Substitutions in a nanobody against a cofactor biosynthesis protein

The target is the dinitrogenase iron-molybdenum cofactor biosynthesis protein.

Target sequence: MKIAVAMENGNVCEHFGHAPAYVIYTVKEGNIVSKEGLTNPGHTPGFLPKWMSGMGIDVIIAGGMGPRAVELFKEQGVTPIIGAKGPVEEVVQKYCEGSLQTGQSTCNHH

Starting nanobody, numbered sequentially rather than by an antibody scheme: QVQLVESGGALVQPGGSLRLSCAASGFTFPIIKMRWYRQAPGKEREWVAGIAWSSGITSYEDSVKGRFTISRDDARNTVYLQMNSLKPEDTAVYYCAATSPRAANLPLLLEYWGQGTQVTVSS

Predicted structure:
Amino acid sequence: MKIAVAMENGNVCEHFGHAPAYVIYTVKEGNIVSKEGLTNPGHTPGFLPKWMSGMGIDVIIAGGMGPRAVELFKEQGVTPIIGAKGPVEEVVQKYCEGSLQTGQSTCNHH
Amino acid sequence: QVQLVESGGALVQPGGSLRLSCAASGFTFPIIKMRWYRQAPGKEREWVAGIAWSSGITSYEDSVKGRFTISRDDARNTVYLQMNSLKPEDTAVYYCAATSPRAANLPLLLEYWGQGTQVTVSS
């Protein structure tokens, strides 16, 4: 299973599409087995969900995400997790343990 | 109780075709995607193909593009893998996997696995 996190300065970025980078964690049986950093390719807003799906990503974690991006991720079979904050590796570890707290969404789409 | 049941594995000659099936049952929450993986003896399990359940969008590992086709039957919660132009390198146990939420409030995804079906491509 692959988990992508929108990252800025080692922390979860509040804006999915404007993050300077993403980090992709490969997880097997609840354990992180590898990670890979990626620079944001700087494409149009609709590009990222298809691009991440093509890399085999299952989950995208960010502080916030617009409702159109959420819809596009779900169409691709990528599950968005919104309202996460803090150091990216800690967030991924909590997600894998089932203990990740996601506060109220920072995006105004509810 | 979550179950994934693969079927259709057989011995075939090089250049032959097979159709694998994977029937899913017992899911409490909707299936997000289903995938096929394969594992040859002494090798790591590798991804082959996937389908996003709600949209039907498919994806393939490069070595099987143009030869394998993943499809679904929504009414039966079943995914298929049509394998054409089979090669000895395709010999493996083929596993079906499904991704689904564990709980409604925070989607921790779980990955469920079938028992596998043996495909052997040999003269």

Every structure and every effect on binding described here is a computed prediction, not a measurement.

Problem: Round 1 makes L110W in the binder's CDR3, where the leucine has no steady contact with the target. Does this help or harm predicted binding?

Solution: It helps. W110 lies against target E29 and G30, so the larger ring may be reaching a loop that leucine misses. This variant becomes the reference, the best design so far, on which new substitutions are made and judged.

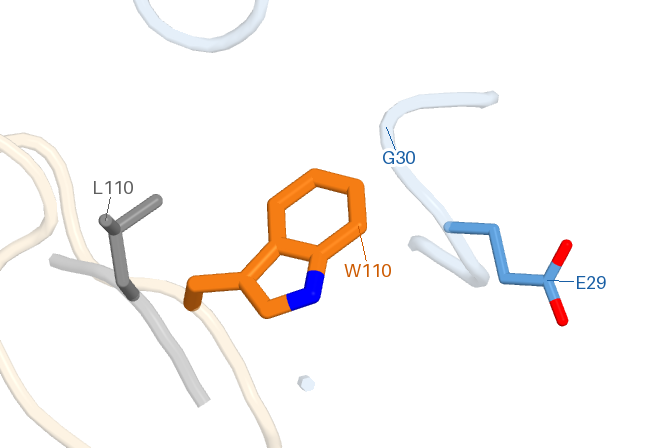
L110W beside target E29 and G30, with the old side chain gray, the new one orange and target residues blue. Throughout, dashed lines are the polar contacts of just the one model drawn; only those that persist from model to model count as bonds in the text.

Problem: Round 2 tries L108F/L109F in CDR3. L108 rests on target Y95 and C96, while L109 touches target D58 and V59 and hydrogen-bonds through its backbone to Y95. Is modelled binding tighter or looser?

Solution: Much looser, and the binder cannot be placed reliably. Two neighboring rings may be too bulky here, though either substitution alone could be responsible.

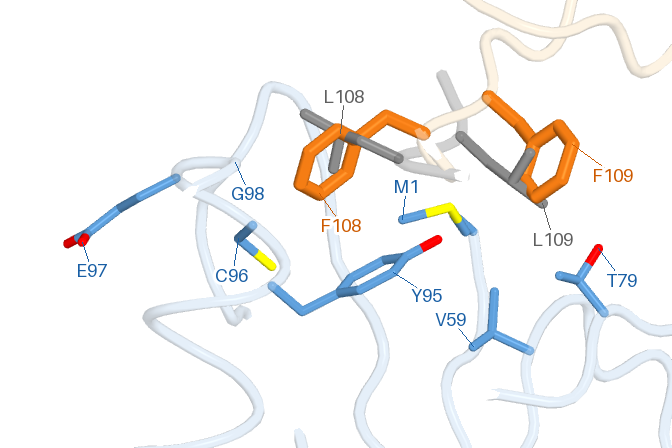
L108F/L109F with target V59, T79, Y95 and C96.

Problem: I32, in CDR1, sits against target G77. Is I32N expected to improve binding in round 3, or is it a liability?

Solution: It is a serious liability, giving no dependable model of the complex. In this reference, the nonpolar contact with G77 may help seat the loop.

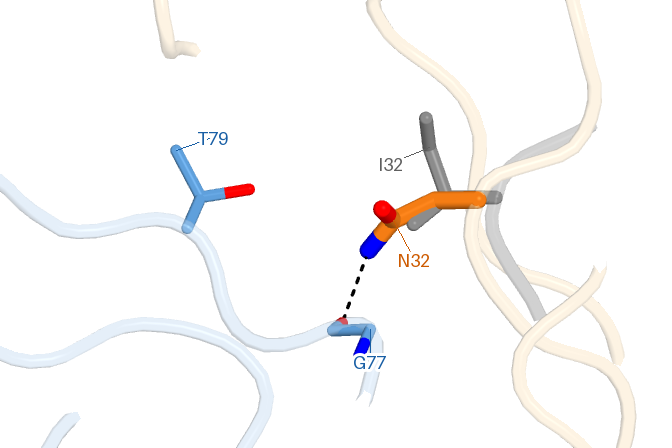
I32N near target G77 and T79.

Problem: Round 4 makes T99K in CDR3, where the threonine only grazes target D58. Is predicted binding gained or reduced?

Solution: Greatly reduced, with no clear docking arrangement. Lysine could in principle pair with the aspartate, but there may be too little room for so long a side chain.

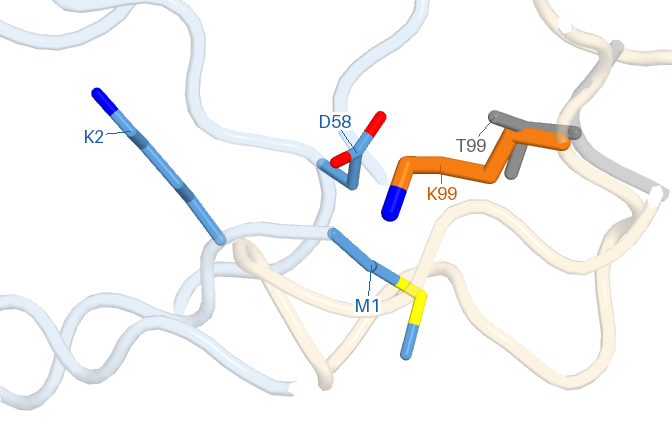
T99K overlaid on the reference pose, with target M1, K2 and D58.

Problem: The binder's I57, in CDR2, leans on target E75. Does I57R, in round 5, help or harm computed binding?

Solution: It harms it. R57 only brushes target E75 and Q76. Binder K33 gains a salt bridge to target D58 and moves its hydrogen bond from the backbone of Q76 to that of G77. The arginine seems to give up useful packing without forming a salt bridge of its own.

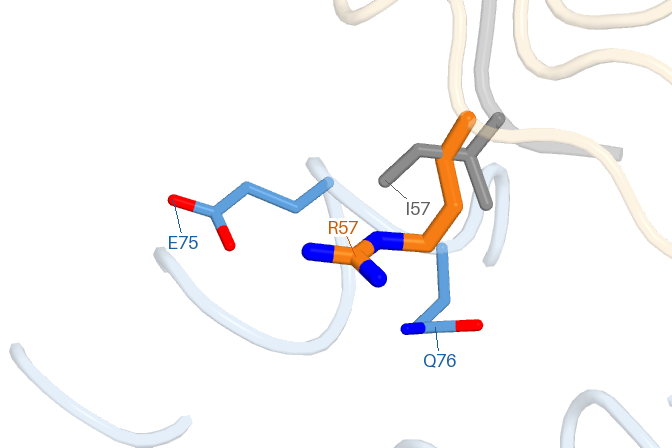
Binder I57R beside target E75 and Q76.

Problem: K33, in CDR1, hydrogen-bonds to the backbone of target Q76 and lies along G77. Is binding predicted to be tighter or looser after K33F in round 6?

Solution: Far looser, and no trustworthy pose emerges. A phenyl ring cannot donate that hydrogen bond, which may explain the loss.

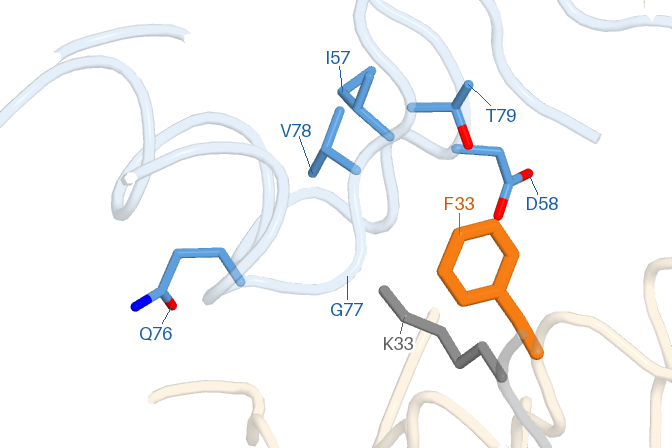
K33F with target D58, Q76, G77 and T79.

Problem: Round 7 makes A52S in CDR2, where the alanine nestles against target Q76. Does it improve modelled binding, or is it a liability?

Solution: It is a liability. S52 hydrogen-bonds to the backbone of target E75, but the packing on Q76 goes, as does binder K33's bond to that residue. The new bond apparently does not repay what it displaces.

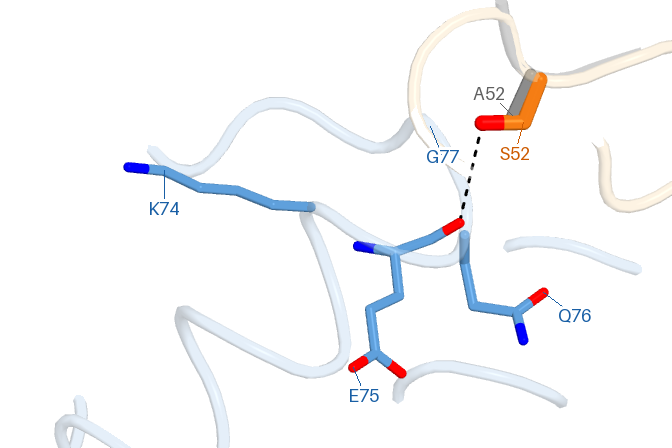
A52S alongside target K74, E75, Q76 and G77.

Problem: Round 8 tries K33A, shortening the side chain that meets target Q76 and G77. Is computed binding gained or reduced?

Solution: Sharply reduced, leaving the binder's position uncertain. Since a small residue fares as poorly as a bulky one, the likely cause is the loss of lysine's reach and charged tip.

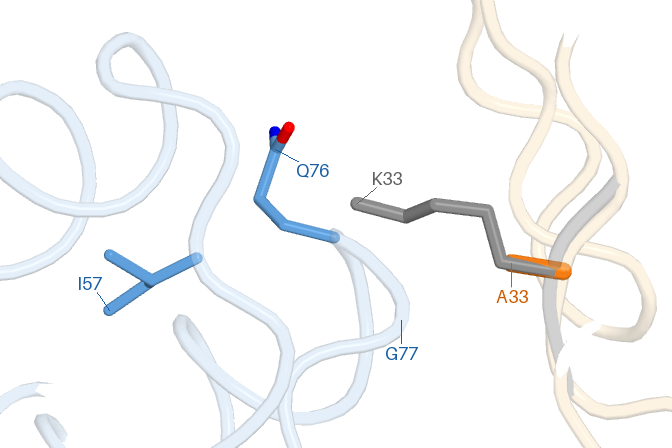
K33A overlaid on the reference pose, with target I57, Q76 and G77.

Problem: P107, in CDR3, covers target T79 and I81, and its backbone hydrogen-bonds to target Y95. Does P107V help or harm predicted binding in round 9?

Solution: It helps, and V107 joins W110 in the reference. Valine keeps the proline's contacts, while binder R102 gains a hydrogen bond to the backbone of target C96 and binder L108 shifts from C96 to G98. Removing the proline ring may let the loop settle better while staying nonpolar.

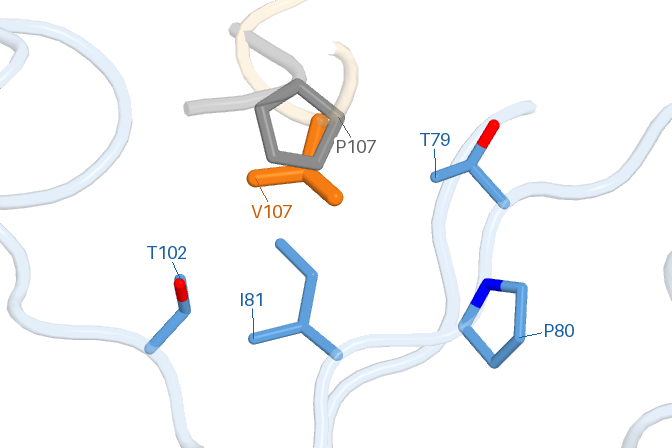
P107V with target T79, P80 and I81.

Problem: Round 10 makes L109V, at the leucine that touches target D58 and V59 and bonds through its backbone to Y95. Is modelled binding tighter or looser?

Solution: Looser. V109 keeps the Y95 bond and contacts target M1, V59 and T79, but binder R102 loses target C96 and binder V107 loses T79. The shorter, branched side chain may draw the rest of CDR3 out of position.

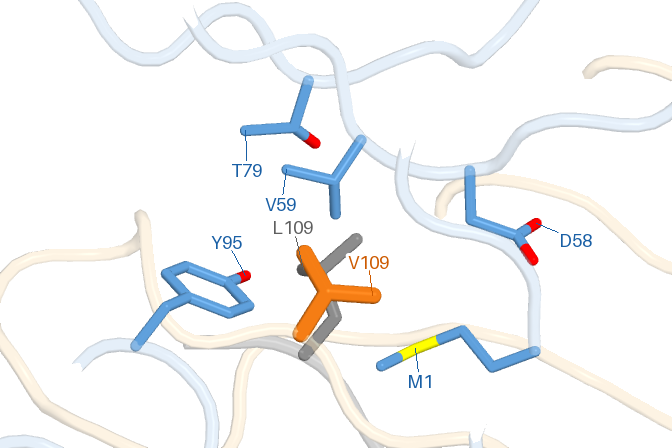
L109V among target M1, D58, V59, T79 and Y95.

Problem: Round 11 tries R102Y/L109K in CDR3. R102 bonds to the backbone of target C96, and L109 meets target D58, V59 and Y95. Does the pair improve predicted binding, or is it a liability?

Solution: It is a large liability, and no convincing complex forms. A charge against nonpolar V59 could be costly, as could losing the arginine's bond, but the effects cannot be separated.

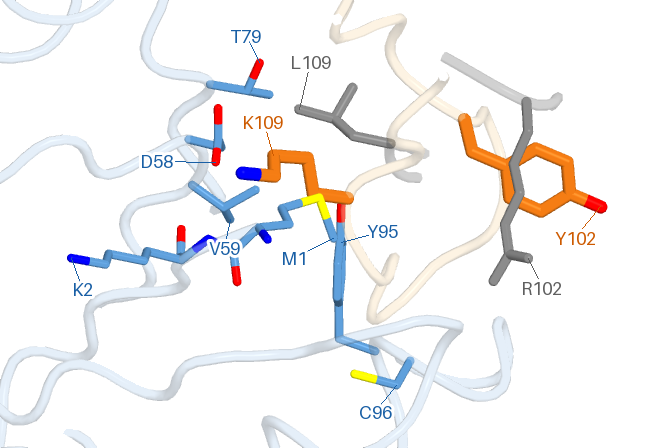
R102Y/L109K overlaid on the reference pose, with target D58, V59, Y95 and C96.

Problem: S55, in CDR2, touches target E75 and hydrogen-bonds to its backbone. Is expected binding gained or reduced with S55D in round 12?

Solution: Heavily reduced, with no settled pose. Aspartate probably repels the glutamate, and it lacks serine's hydrogen-donating hydroxyl.

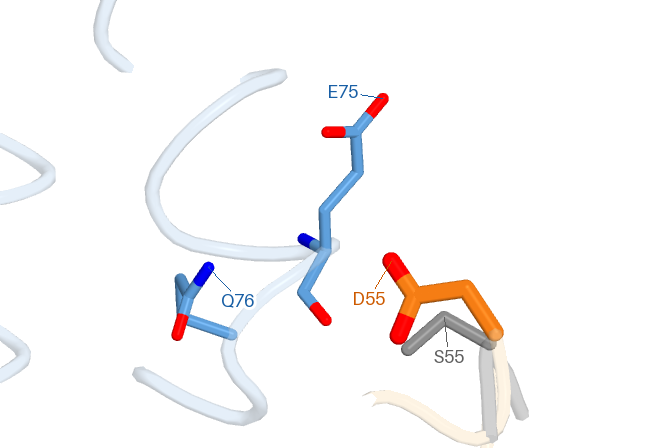
S55D overlaid on the reference pose, with target E75 and Q76.

Problem: Round 13 makes K33Y, replacing the lysine that bonds to target Q76 and rests on G77. Does it help or harm modelled binding?

Solution: It harms it badly, and the docking becomes unreliable. Tyrosine can donate a hydrogen bond, so that ability alone seems insufficient. Lysine's charge and flexibility probably matter too.

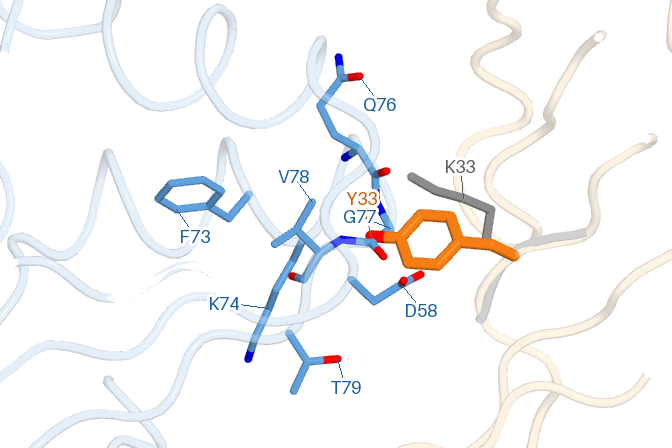
K33Y overlaid on the reference pose, with target D58, Q76 and G77.

Problem: Round 14 tries T99R/V107D in CDR3. T99 now hydrogen-bonds to target D58, while V107 covers target T79 and I81 and bonds through its backbone to Y95. Is predicted binding tighter or looser?

Solution: Much looser, with no credible placement of the binder. Arginine may crowd position 99, as suspected for lysine, and aspartate is a poor match for nonpolar I81. Neither can be blamed individually.

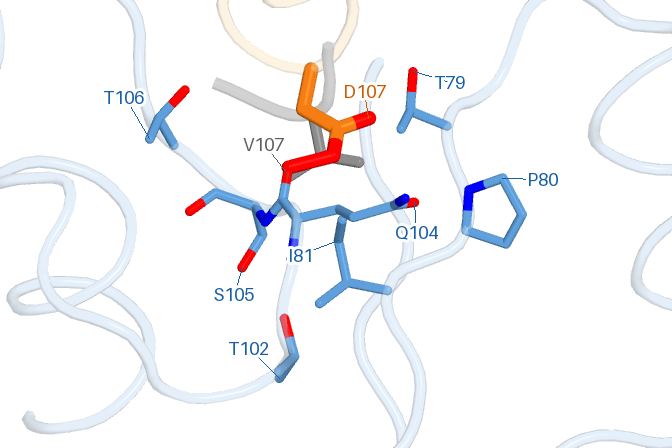
V107D with target T79, P80 and I81.

Problem: Round 15 makes I32N/R35Q in CDR1. I32 sits against target G77, while R35 forms a salt bridge with target D58 and bonds to the backbone of G56. Does the pair improve computed binding, or is it a liability?

Solution: It improves it, and both substitutions enter the reference. N32 hydrogen-bonds to the G77 backbone and Q35 to D58. Binder K33 trades its Q76 bond for a salt bridge with D58 and a bond to the backbone of target I57. Framework W47 gains contact with target G54, and binder L109 leaves D58.

Removing the arginine may free D58 for K33. Because I32N alone fares so poorly in round 3, its effect seems to depend on Q35, V107 or both.

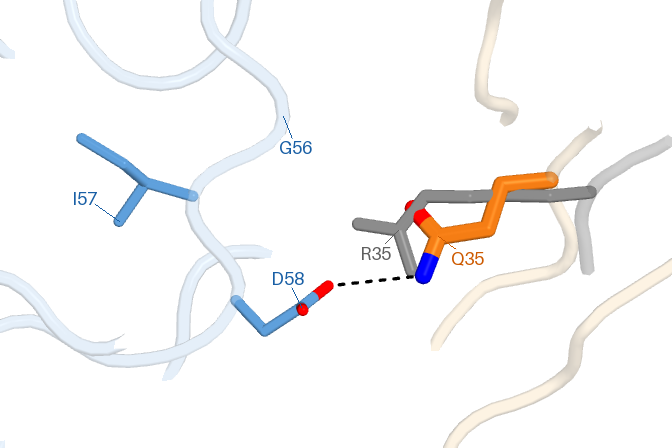
R35Q beside target G56, I57 and D58.

Problem: Round 16 applies I57R to the new reference, where binder I57 still leans on target E75. Is predicted binding gained or reduced?

Solution: Reduced. R57 stays against E75 this time, but binder S59 loses its hydrogen bond and packing with target S53. Again no salt bridge forms with E75, and the compact isoleucine seems the better fit.

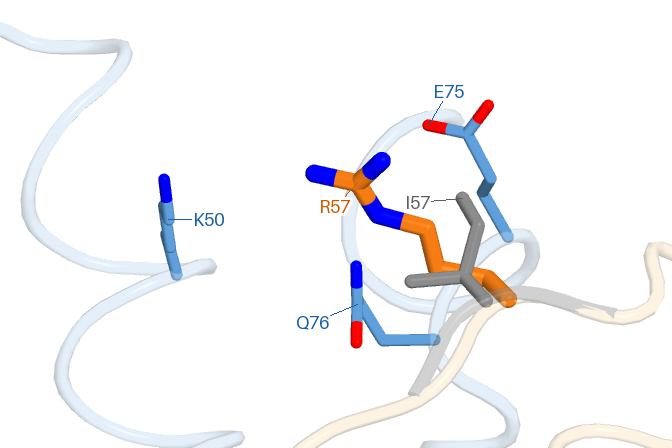
Binder I57R with target K50, E75 and Q76.

Problem: W110 lies against target E29 and G30. Does W110Q, in round 17, help or harm modelled binding?

Solution: Neither, really, so the reference keeps W110. Q110 makes no lasting contact. Binder N32 moves its bond from target G77 to T79 and binder L109 regains D58, while binder S55 loses its packing on E75 and S59 its bond to S53. The tryptophan's contact appears dispensable in this reference, and the contacts do not clearly explain the contrast with round 1.

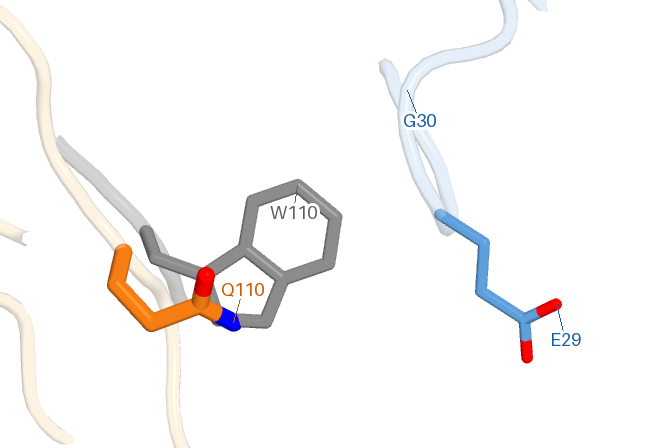
W110Q beside target E29 and G30.

Problem: Round 18 makes N32D, at the asparagine that bonds to the backbone of target G77. Is binding expected to be tighter or looser?

Solution: Far looser. The binder shifts on the target, and D32 finds no steady partner. Aspartate cannot donate a hydrogen bond to a backbone carbonyl, and its charge is probably unwelcome on this acidic surface.

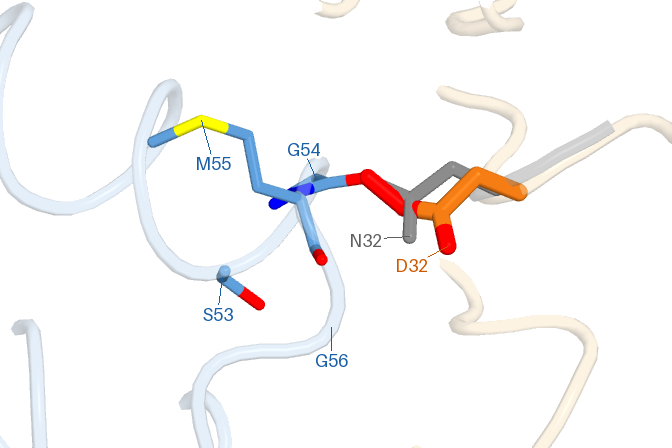
N32D, with the reference binder overlaid on the variant's pose, and target S53, G54, M55 and G56.

Problem: Round 19 tries Q35R/L106P. Q35 hydrogen-bonds to target D58, while L106, in CDR3, has no stable contact. Does the pair improve predicted binding, or is it a liability?

Solution: It is a liability. R35 recovers its links to target G56 and D58, and P106 skims target T79. Binder K33 loses its D58 salt bridge and returns to Q76, binder N32 switches from G77 to T79, and binder W47 leaves G54. This fits the idea that R35 and K33 compete for D58, although the proline may also contribute.

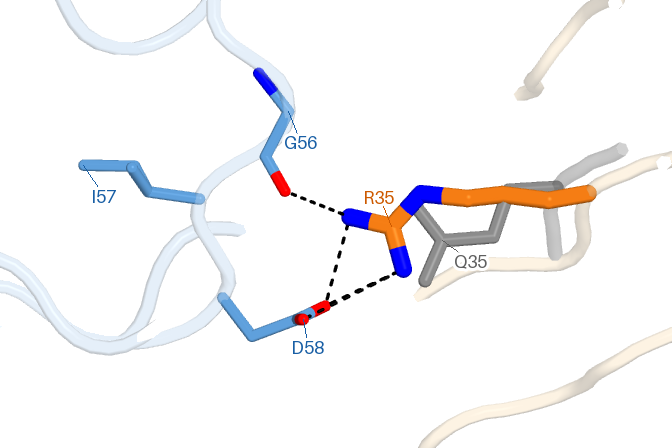
Q35R beside target G56, I57 and D58.

The best design overall is the round 15 reference, carrying I32N/R35Q/P107V/L110W. Its interface is modelled with confidence, and it is predicted to bind far better than the starting nanobody.

Final sequence: QVQLVESGGALVQPGGSLRLSCAASGFTFPINKMQWYRQAPGKEREWVAGIAWSSGITSYEDSVKGRFTISRDDARNTVYLQMNSLKPEDTAVYYCAATSPRAANLVLLWEYWGQGTQVTVSS

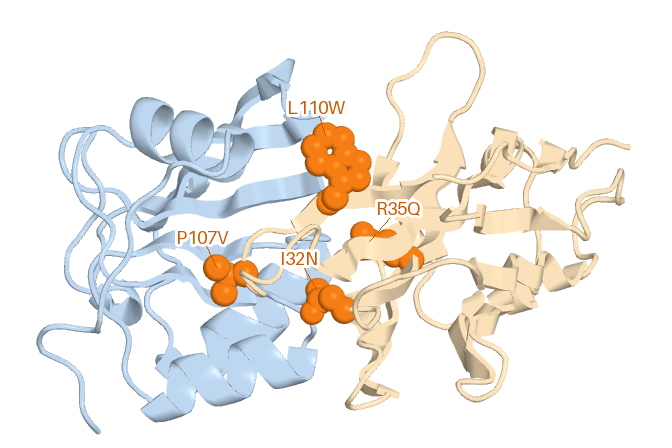
The final complex, with the target pale blue, the binder pale orange and the side chains that differ from the start as orange spheres.

Against this target, the predictions favor a CDR1 that offers hydrogen-bond donors to target D58 and the backbone around G77. They call for lysine at binder position 33, where alanine, phenylalanine and tyrosine are all very costly. Neutral amides suit 32 and 35 when introduced together. In CDR2 they favor small A52 and S55 and nonpolar I57, fitted closely against target E75 and Q76.

In CDR3 they favor aliphatic side chains, with valine at 107 over target T79 and I81 and leucines at 108 and 109 beside target Y95. Binder R102 adds a bond to the target backbone, and position 110 accepts tryptophan or glutamine about equally.

The predictions argue against aspartate at binder 32 or 55, serine at 52 and valine at 109. On the evidence of paired substitutions only, they also discourage phenylalanines at 108 and 109 and charges at 107 or 109. Nor does a nearby target acid justify adding a long positive side chain, since arginine at 57 and lysine at 99 both weaken predicted binding.